Reading a nanobody interface on a bacterial acetyltransferase

The target, a bacterial GNAT family N-acetyltransferase: METTIRQVKKEDVWEIRHKVMWADQPFDYIKLKDDDLGVHYGLFEGFTLISVISIFITNGECQFRKFATLQQEQGRGYGSKLLNYVIKEVQNNSVKKIWCNARKNKVSFYKKFGLIETNTSFIKDGKDYVIMEKYL

The starting binder, a 119-residue nanobody: EVQLVESGGGVVQPGGSLRLSCAASGSSFSNSILAWYRQAPGKQRELVALITSDGDTESADSVKGRFTISRVNAKDTVYLQMNSLRPEDTALYYCYMAVRRRLTIVFYWGQGTLVTVSS

Co-folded model of the target and the binder:
């Protein structure tokens, strides 16, 4: 099945965040106050939105957040395709660095895209995070 | 291109009220995040209150229940209603606007309006 990637409205990412994260997630997991300032991308299979990511670019640096793939579609390469697309998009627009707050159990995944762990780590909601970055 | 002009600062007694206004020019107001920050002498600038394009708000714990941020997009104006003022609220108050231009977030600051809470 053919996939397409395009920019979507902030409301469209809220819908998939809700589908993926269920009603038992904290409110701020679904919606970010900064979503007004984000560029939101979606990966579609046909008309079905499968995976989303939101990026925030300031001073030549890009943070990505709320990277989510439909639960039953995880492990099938959709997230990788979307993240690669976003990395290319920001490179083509003079972004110097891409970074995220990575869950410790996802570090190996992000390393495949050239992100490296930094010295900054923290605990949020009982989960371990490390900031990961890639210079472009 | 965007200018932010604050007004409404002044001297007030403890327990008093003030309303700050910030008028924006240059467009993009309705799609922006607006905020008030303050800086007291010898301290770092800190967020006081923030309002999204959808009208959702966030306030610093130190001002919750006392300060209210609001926006009127038709007037390109953001407000800070400050009630039950305390001496520790004395600071230079700055209007702040963040907006996305194509892919990049751009920030604008006003020059500030002084609020002094003193007997």
């Amino acid at each position: 099945m053919e996939t397409t990637i395009r920019q979507v409205k902030k409301e469209d990412v809220w819908e998939i965040r809700h589908k993926v994260m269920w009603a038992d997630q904290p409110f701020d997991y679904i919606k970010l106050k900064d979503d007004d300032l984000g560029v939101h991308y979606g990966l579609f299979e046909g008309f079905t939105l499968i995976s989303v990511i939101s990026i925030f670019i300031t001073n030549g640096e890009c943070q990505f957040r709320k990277f989510a793939t439909l639960q039953q579609e995880q492990g099938r390469g959709y997230g990788s395709k979307l993240l690669n697309y976003v990395i290319k998009e920001v490179q083509n627009n003079s972004v110097k660095k891409i970074w995220c707050n990575a869950r410790k159990n996802k570090v190996s995944f992000y390393k495949k895209f050239g992100l490296i762990e930094t010295n900054t780590s923290f605990i949020k909601d009982g989960k371990d995070y490390v900031i990961m970055e890639k210079y472009l | 291109e965007v200018q932010l002009v604050e007004s409404g600062g002044g001297v007030v007694q403890p327990g008093g009220s003030l309303r700050l206004s910030c008028a924006a020019s240059g467009s993009s107001f309705s799609n922006s995040i607006l905020a008030w920050y303050r800086q007291a002498p010898g301290k770092q600038r800190e967020l006081v209150a923030l309002i999204t394009s959808d009208g959702d708000t966030e306030s610093a714990d130190s001002v919750k229940g006392r300060f209210t941020i609001s926006r009127v997009n038709a007037k390109d104006t953001v407000y800070l209603q400050m009630n039950s003022l305390r001496p520790e609220d004395t600071a230079l108050y700055y209007c702040y606007m963040a907006v996305r231009r194509r892919l990049t977030i751009v920030f604008y600051w006003g020059q500030g309006t002084l609020v002094t809470v003193s007997s």

The site combines a charged patch (target Lys10, Lys33, Asp34 and Asp36) with a largely nonpolar one (target Leu37, Val39, Phe56 and Ile57). The binder's CDR1 and CDR2 loops mainly face the first, and CDR3 the second. Numbering is sequential along each chain, not by an antibody scheme, and all substitutions are in the binder. Every structure and binding effect here is computed, and none has been checked by experiment.

Problem 1. This round combines D54S, T57I and I105G. Binder Asp54 forms a salt bridge with target Lys10, and binder Thr57 has no lasting contact. Binder Ile105 rests against target Leu37, Phe56 and Thr58 and shares a backbone hydrogen bond with target Ile57. How does the predicted interaction change?

Solution. It is greatly diminished, and no reliable binding arrangement emerges. Losing the salt bridge or the nonpolar side chain could be responsible, but the round cannot separate them.

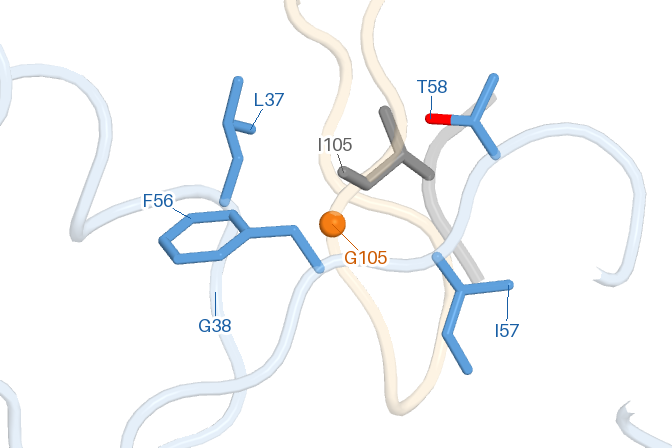
I105G beside target Leu37, Phe56, Ile57 and Thr58, with the old side chain gray, the new residue orange and the target's residues blue. Here and below, any dashes link polar atoms that lie close in one sampled model; some don't hold up in repeat predictions, and the text doesn't count them.

Problem 2. Binder Phe107 lies against target Thr58. Which way does predicted affinity move with F107W?

Solution. It stays about level, so the starting design remains the running best. Tryptophan meets the same threonine, and its larger ring apparently finds nothing more to use.

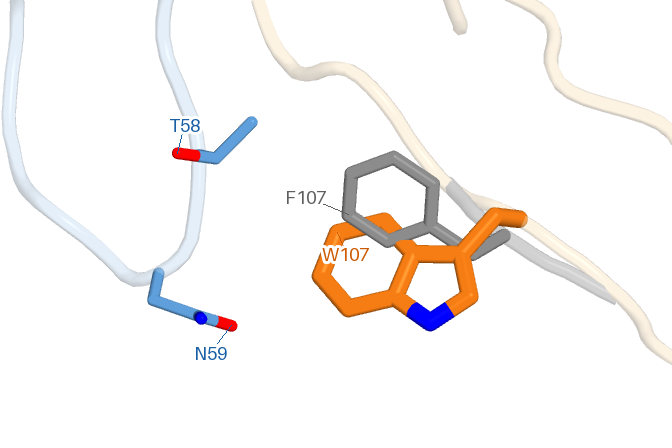
F107W with target Thr58 and Asn59.

Problem 3. Binder Leu103 nestles against target Val39, Ile57 and Asn93. Does L103R make this a weaker binder?

Solution. Yes, it is predicted to be far weaker, with no dependable placement on the target. A long, charged side chain probably fits poorly among these mostly nonpolar neighbors.

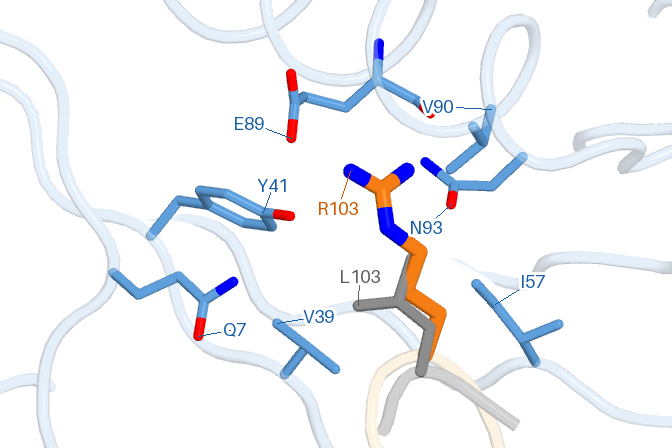
L103R overlaid on the earlier design's pose, near target Val39, Tyr41, Ile57 and Asn93.

Problem 4. F107E replaces the binder ring that lies on target Thr58 with an acid. Would you expect it to loosen the binder's hold?

Solution. No, the modeled hold is about the same, and the substitution is not kept. Glutamate only grazes target Thr58, and binder Ile105 loses its contact with that residue. The ring seems dispensable.

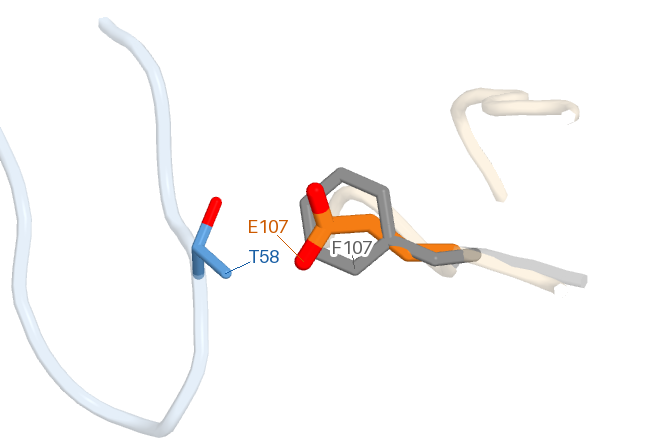
F107E next to target Thr58.

Problem 5. This round brings N31R, I33Y and T52N. Binder Asn31 brushes target Asp36, binder Ile33 contacts target Asp34, Asp36 and Leu37, and binder Thr52 leans on target Lys33. Is recognition compromised?

Solution. No, predicted recognition improves, and all three enter the running best. Binder Tyr33 covers target Lys33, Asp34 and Leu37, while binder Asn52 hydrogen-bonds to the backbone of target Lys33. Binder Arg31 only skims target Asp36, and binder Ile105 lets go of target Thr58. The broad ring and the new hydrogen bond are plausible contributors, though neither is isolated.

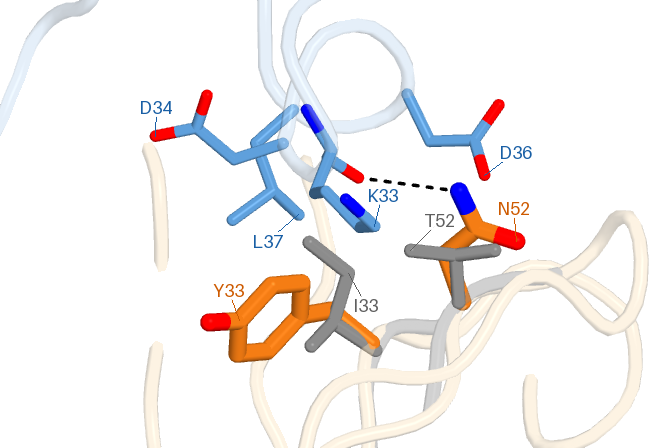
I33Y and T52N facing target Lys33, Asp34, Asp36 and Leu37.

Problem 6. Binder Tyr33 lies across target Lys33, Asp34 and Leu37. Does Y33E lose or gain affinity relative to the running best?

Solution. It loses a great deal of predicted affinity, and the complex becomes uncertain. Glutamate gives up the ring's surface and is probably repelled by target Asp34 and Asp36.

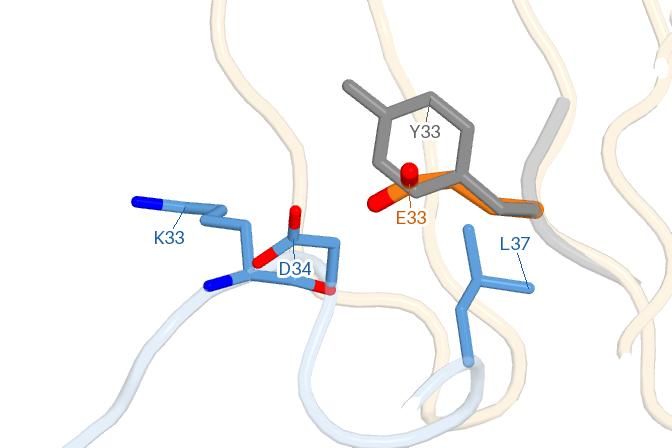
Y33E overlaid on the earlier design's pose, beside target Lys33, Asp34 and Leu37.

Problem 7. Binder Leu50 and Asp56 both now rest on target Lys33, and binder Thr104 just reaches target Ile57. How do L50A, D56E and T104V together alter the interaction?

Solution. The modeled interaction is diminished. Binder Glu56 forms a salt bridge with target Lys31 and binder Val104 settles against target Ile57, but binder Ala50 has no consistent partner, and binder Tyr33 loses its packing against target Lys33 and Asp34. The losses around target Lys33 likely outweigh the gains.

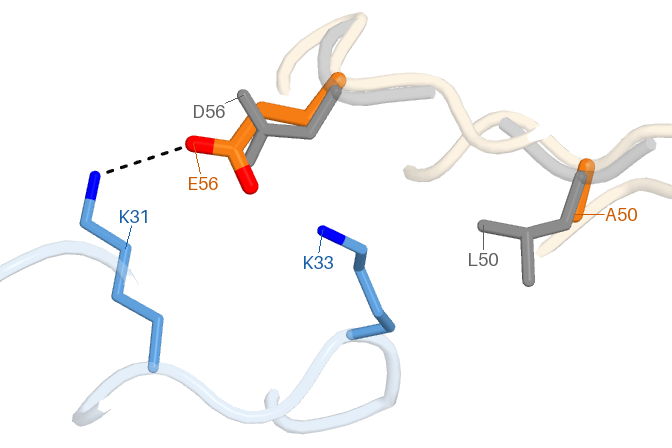
D56E and L50A with target Lys31 and Lys33.

Problem 8. Binder Ile105 sits against target Leu37, Phe56 and Ile57, with a backbone hydrogen bond to the last. Which way does predicted affinity move with I105L?

Solution. Sharply downward, leaving no trustworthy contacts to inspect. Leucine matches isoleucine in size but branches farther from the backbone. The inference is that shape matters here, perhaps because isoleucine favors the extended backbone needed to pair with a target strand.

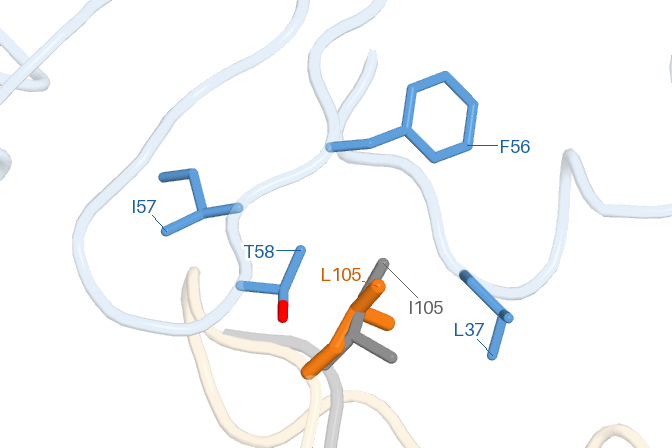
I105L among target Leu37, Phe56, Ile57 and Thr58.

Problem 9. Binder Thr57 now makes glancing contact with target Lys33. Does T57I weaken binding?

Solution. No, computed binding is essentially unchanged, and threonine stays. Isoleucine is just as peripheral, which suggests that D54S, I105G or both account for the loss in round 1.

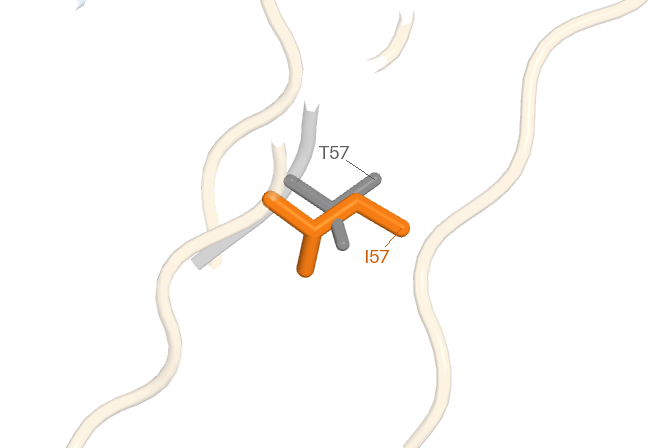
T57I, with no target residue close enough to be drawn.

Problem 10. Binder Asp54 pairs with target Lys10 while sitting near the similarly charged target Asp36. Would you expect D54H to loosen the hold?

Solution. Yes, the predicted hold loosens greatly, and the binder has no well-defined placement. The salt bridge may be worth more than relief from the neighboring acid, although histidine's bulk could also interfere.

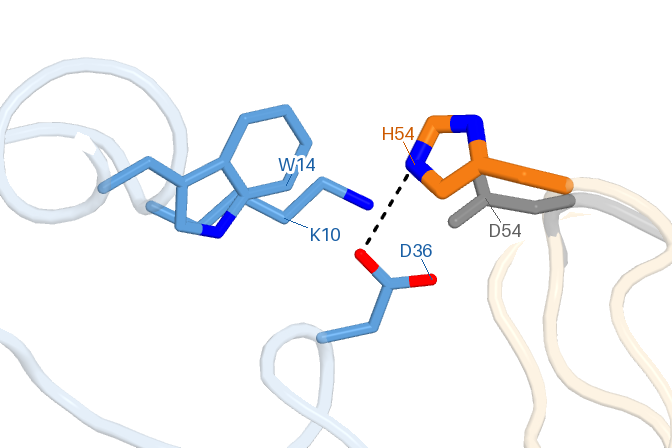
D54H near target Lys10, Trp14 and Asp36.

Problem 11. Binder Leu50 contacts target Lys33, binder Leu103 meets target Val39 and Asn93, and binder Thr104 grazes target Ile57. Do L50A, L103F and T104V compromise recognition?

Solution. Yes, predicted recognition suffers severely, with no credible complex. L50A and T104V also appear in the milder loss of round 7, so suspicion falls on phenylalanine being too bulky, though it is not tested alone.

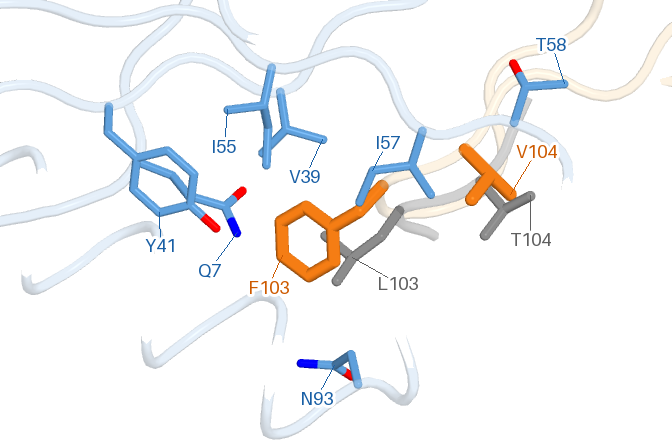
L103F and T104V overlaid on the earlier design's pose, near target Val39, Ile57 and Asn93.

Problem 12. Binder Arg102 hydrogen-bonds to target Asn93. Does R102G lose or gain predicted affinity relative to the running best?

Solution. Neither to any clear degree, and arginine is retained. Glycine gives up the bond and only brushes target Val39. The bond presumably adds little, as is common where water can take a partner's place.

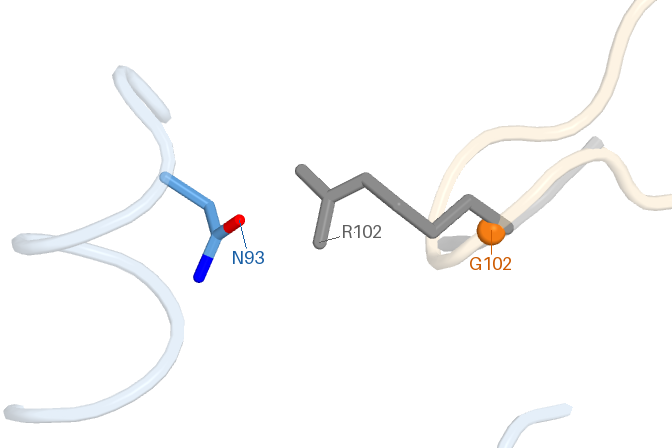
R102G beside target Asn93.

Problem 13. Binder Arg100 runs along target Leu37, Gly38 and Val39 and hydrogen-bonds to that glycine's backbone. How does R100H alter the interaction?

Solution. The computed interaction is greatly diminished, and no convincing arrangement remains. Histidine is probably too short and rigid to reproduce both arginine's packing and its reach to the target backbone.

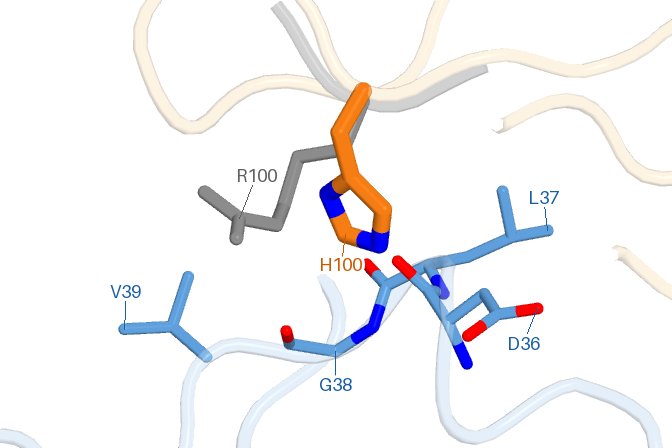
R100H overlaid on the earlier design's pose, with target Asp36, Leu37, Gly38 and Val39.

Problem 14. Binder Phe107 still rests on target Thr58. Which way does predicted affinity move with F107E, now alongside the round 5 substitutions?

Solution. Upward, and F107E joins the running best. Glutamate again hardly reaches target Thr58, so the contacts do not explain the gain. Set beside the neutral result of round 4, this suggests that a substitution's value can depend on the rest of the binder.

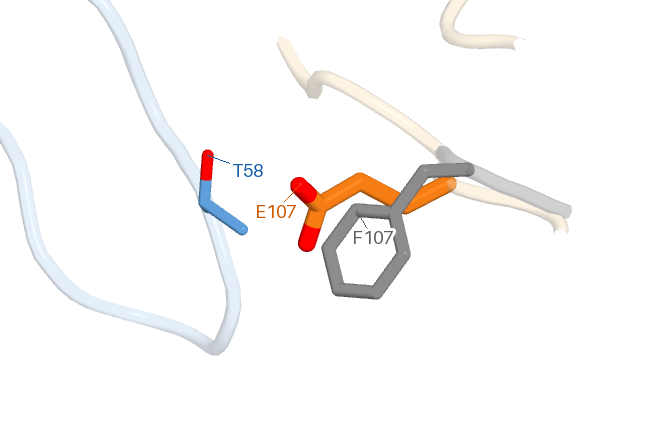
F107E with target Thr58.

Problem 15. Binder Glu58 lightly touches target Lys33, binder Arg100 lines target Leu37 through Val39, and binder Leu103 meets target Val39 and Asn93. Do E58G, R100S and L103P make a weaker binder?

Solution. Yes, a far weaker one in the prediction, with no reliable fit. Both CDR3 positions have already proved sensitive to single substitutions, making them the likely causes. Serine lacks arginine's reach, and proline may distort the loop.

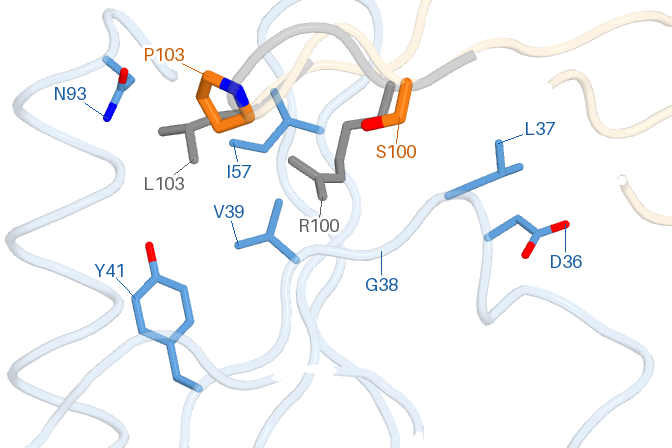
L103P and R100S near target Leu37, Gly38, Val39 and Asn93.

Problem 16. Binder Ser28 has no regular partner, binder Arg31 skims target Asp36, and binder Tyr33 covers target Lys33, Asp34 and Leu37. Would you expect S28D, R31N and Y33I to loosen the hold?

Solution. Yes, the modeled hold loosens. Binder Ile33 returns to target Asp34, Asp36 and Leu37, while binder Glu58 gains contact with target Lys33. Binder Asp28 and Asn31 make little or no contact. Since binder Asn52 remains, the tyrosine or arginine probably contributes to the round 5 gain, though the added acid could also hurt.

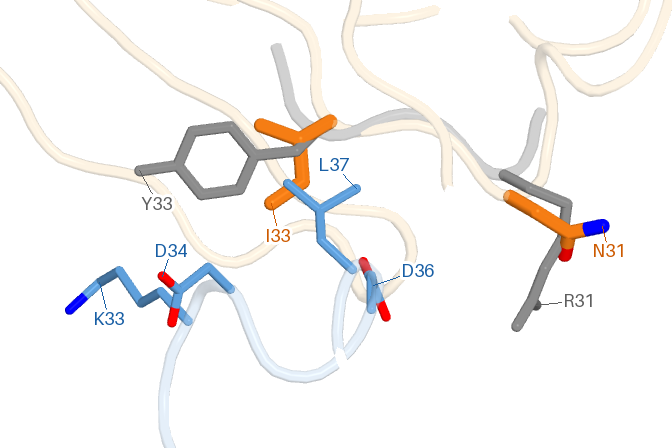
Y33I and R31N facing target Lys33, Asp34, Asp36 and Leu37.

Problem 17. Binder Thr104 makes only slight contact with target Ile57. Does T104I compromise recognition?

Solution. No, predicted recognition is about the same, and the running best keeps threonine. The new side chain lies more fully against target Ile57, as valine does in round 7, but extra packing here seems to count for little.

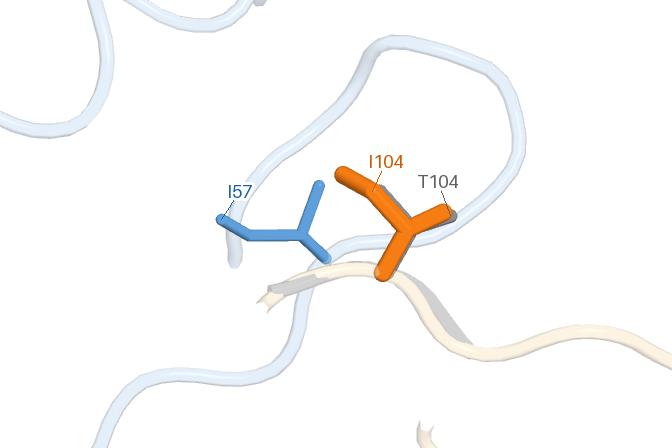
T104I beside target Ile57.

Problem 18. Binder Ser53 hydrogen-bonds to target Asp36 through both its side chain and its backbone. Does S53G lose or gain affinity relative to the running best?

Solution. It gains predicted affinity and is kept. Glycine only grazes target Asp36, but in the resulting complex binder Arg31 forms a salt bridge with that aspartate, despite lying near the positive target Lys10. Binder Glu58 also pairs with target Lys33. The extra room or flexibility of glycine may let these charges settle together.

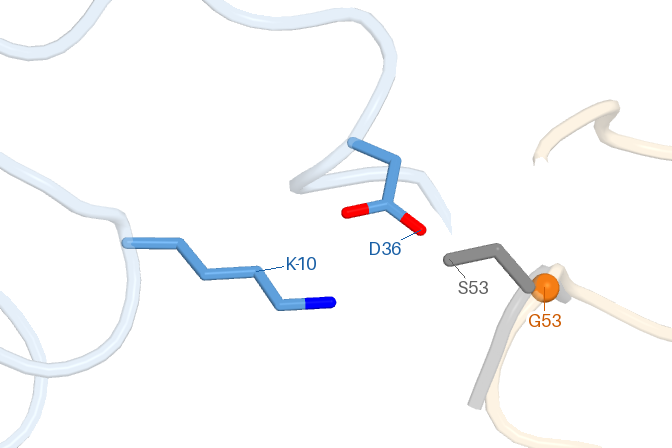
S53G with target Lys10 and Asp36.

The best design overall carries N31R, I33Y, T52N, S53G and F107E. Its interface is modeled with confidence, and it is predicted to bind far better than the starting nanobody.

Its sequence: EVQLVESGGGVVQPGGSLRLSCAASGSSFSRSYLAWYRQAPGKQRELVALINGDGDTESADSVKGRFTISRVNAKDTVYLQMNSLRPEDTALYYCYMAVRRRLTIVEYWGQGTLVTVSS

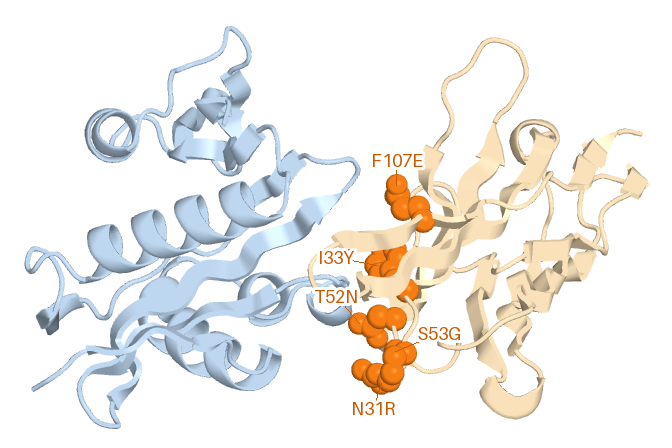
The whole final complex, with the target pale blue, the binder pale orange and the side chains that differ from the start as orange spheres.

On the target's nonpolar patch, the predictions favor a closely fitted CDR3. Binder Arg100 supplies a long side chain that reaches the backbone of target Gly38, binder Leu103 a moderately sized aliphatic group against target Val39, and binder Ile105 a beta-branched shape beside target Leu37, Phe56 and Ile57. Every variant that alters one of these three fares far worse, even with a change as small as isoleucine to leucine.

On the charged patch, they favor an acid at binder position 54 for target Lys10 and glycine at binder position 53. Binder Arg31, Tyr33 and Asn52 are favored as a group, offering a positive charge, a broad ring and a hydrogen bond to the target backbone. Binder Leu50 is probably worth keeping against target Lys33.

Binder positions 57, 102 and 104 tolerate the single substitutions tried, and position 107 needs no ring, with glutamate favored once the round 5 substitutions are present. The predictions argue against an acid at binder position 33, against giving up the salt bridge to target Lys10, and against changing the charge, length or branching of the three central CDR3 side chains.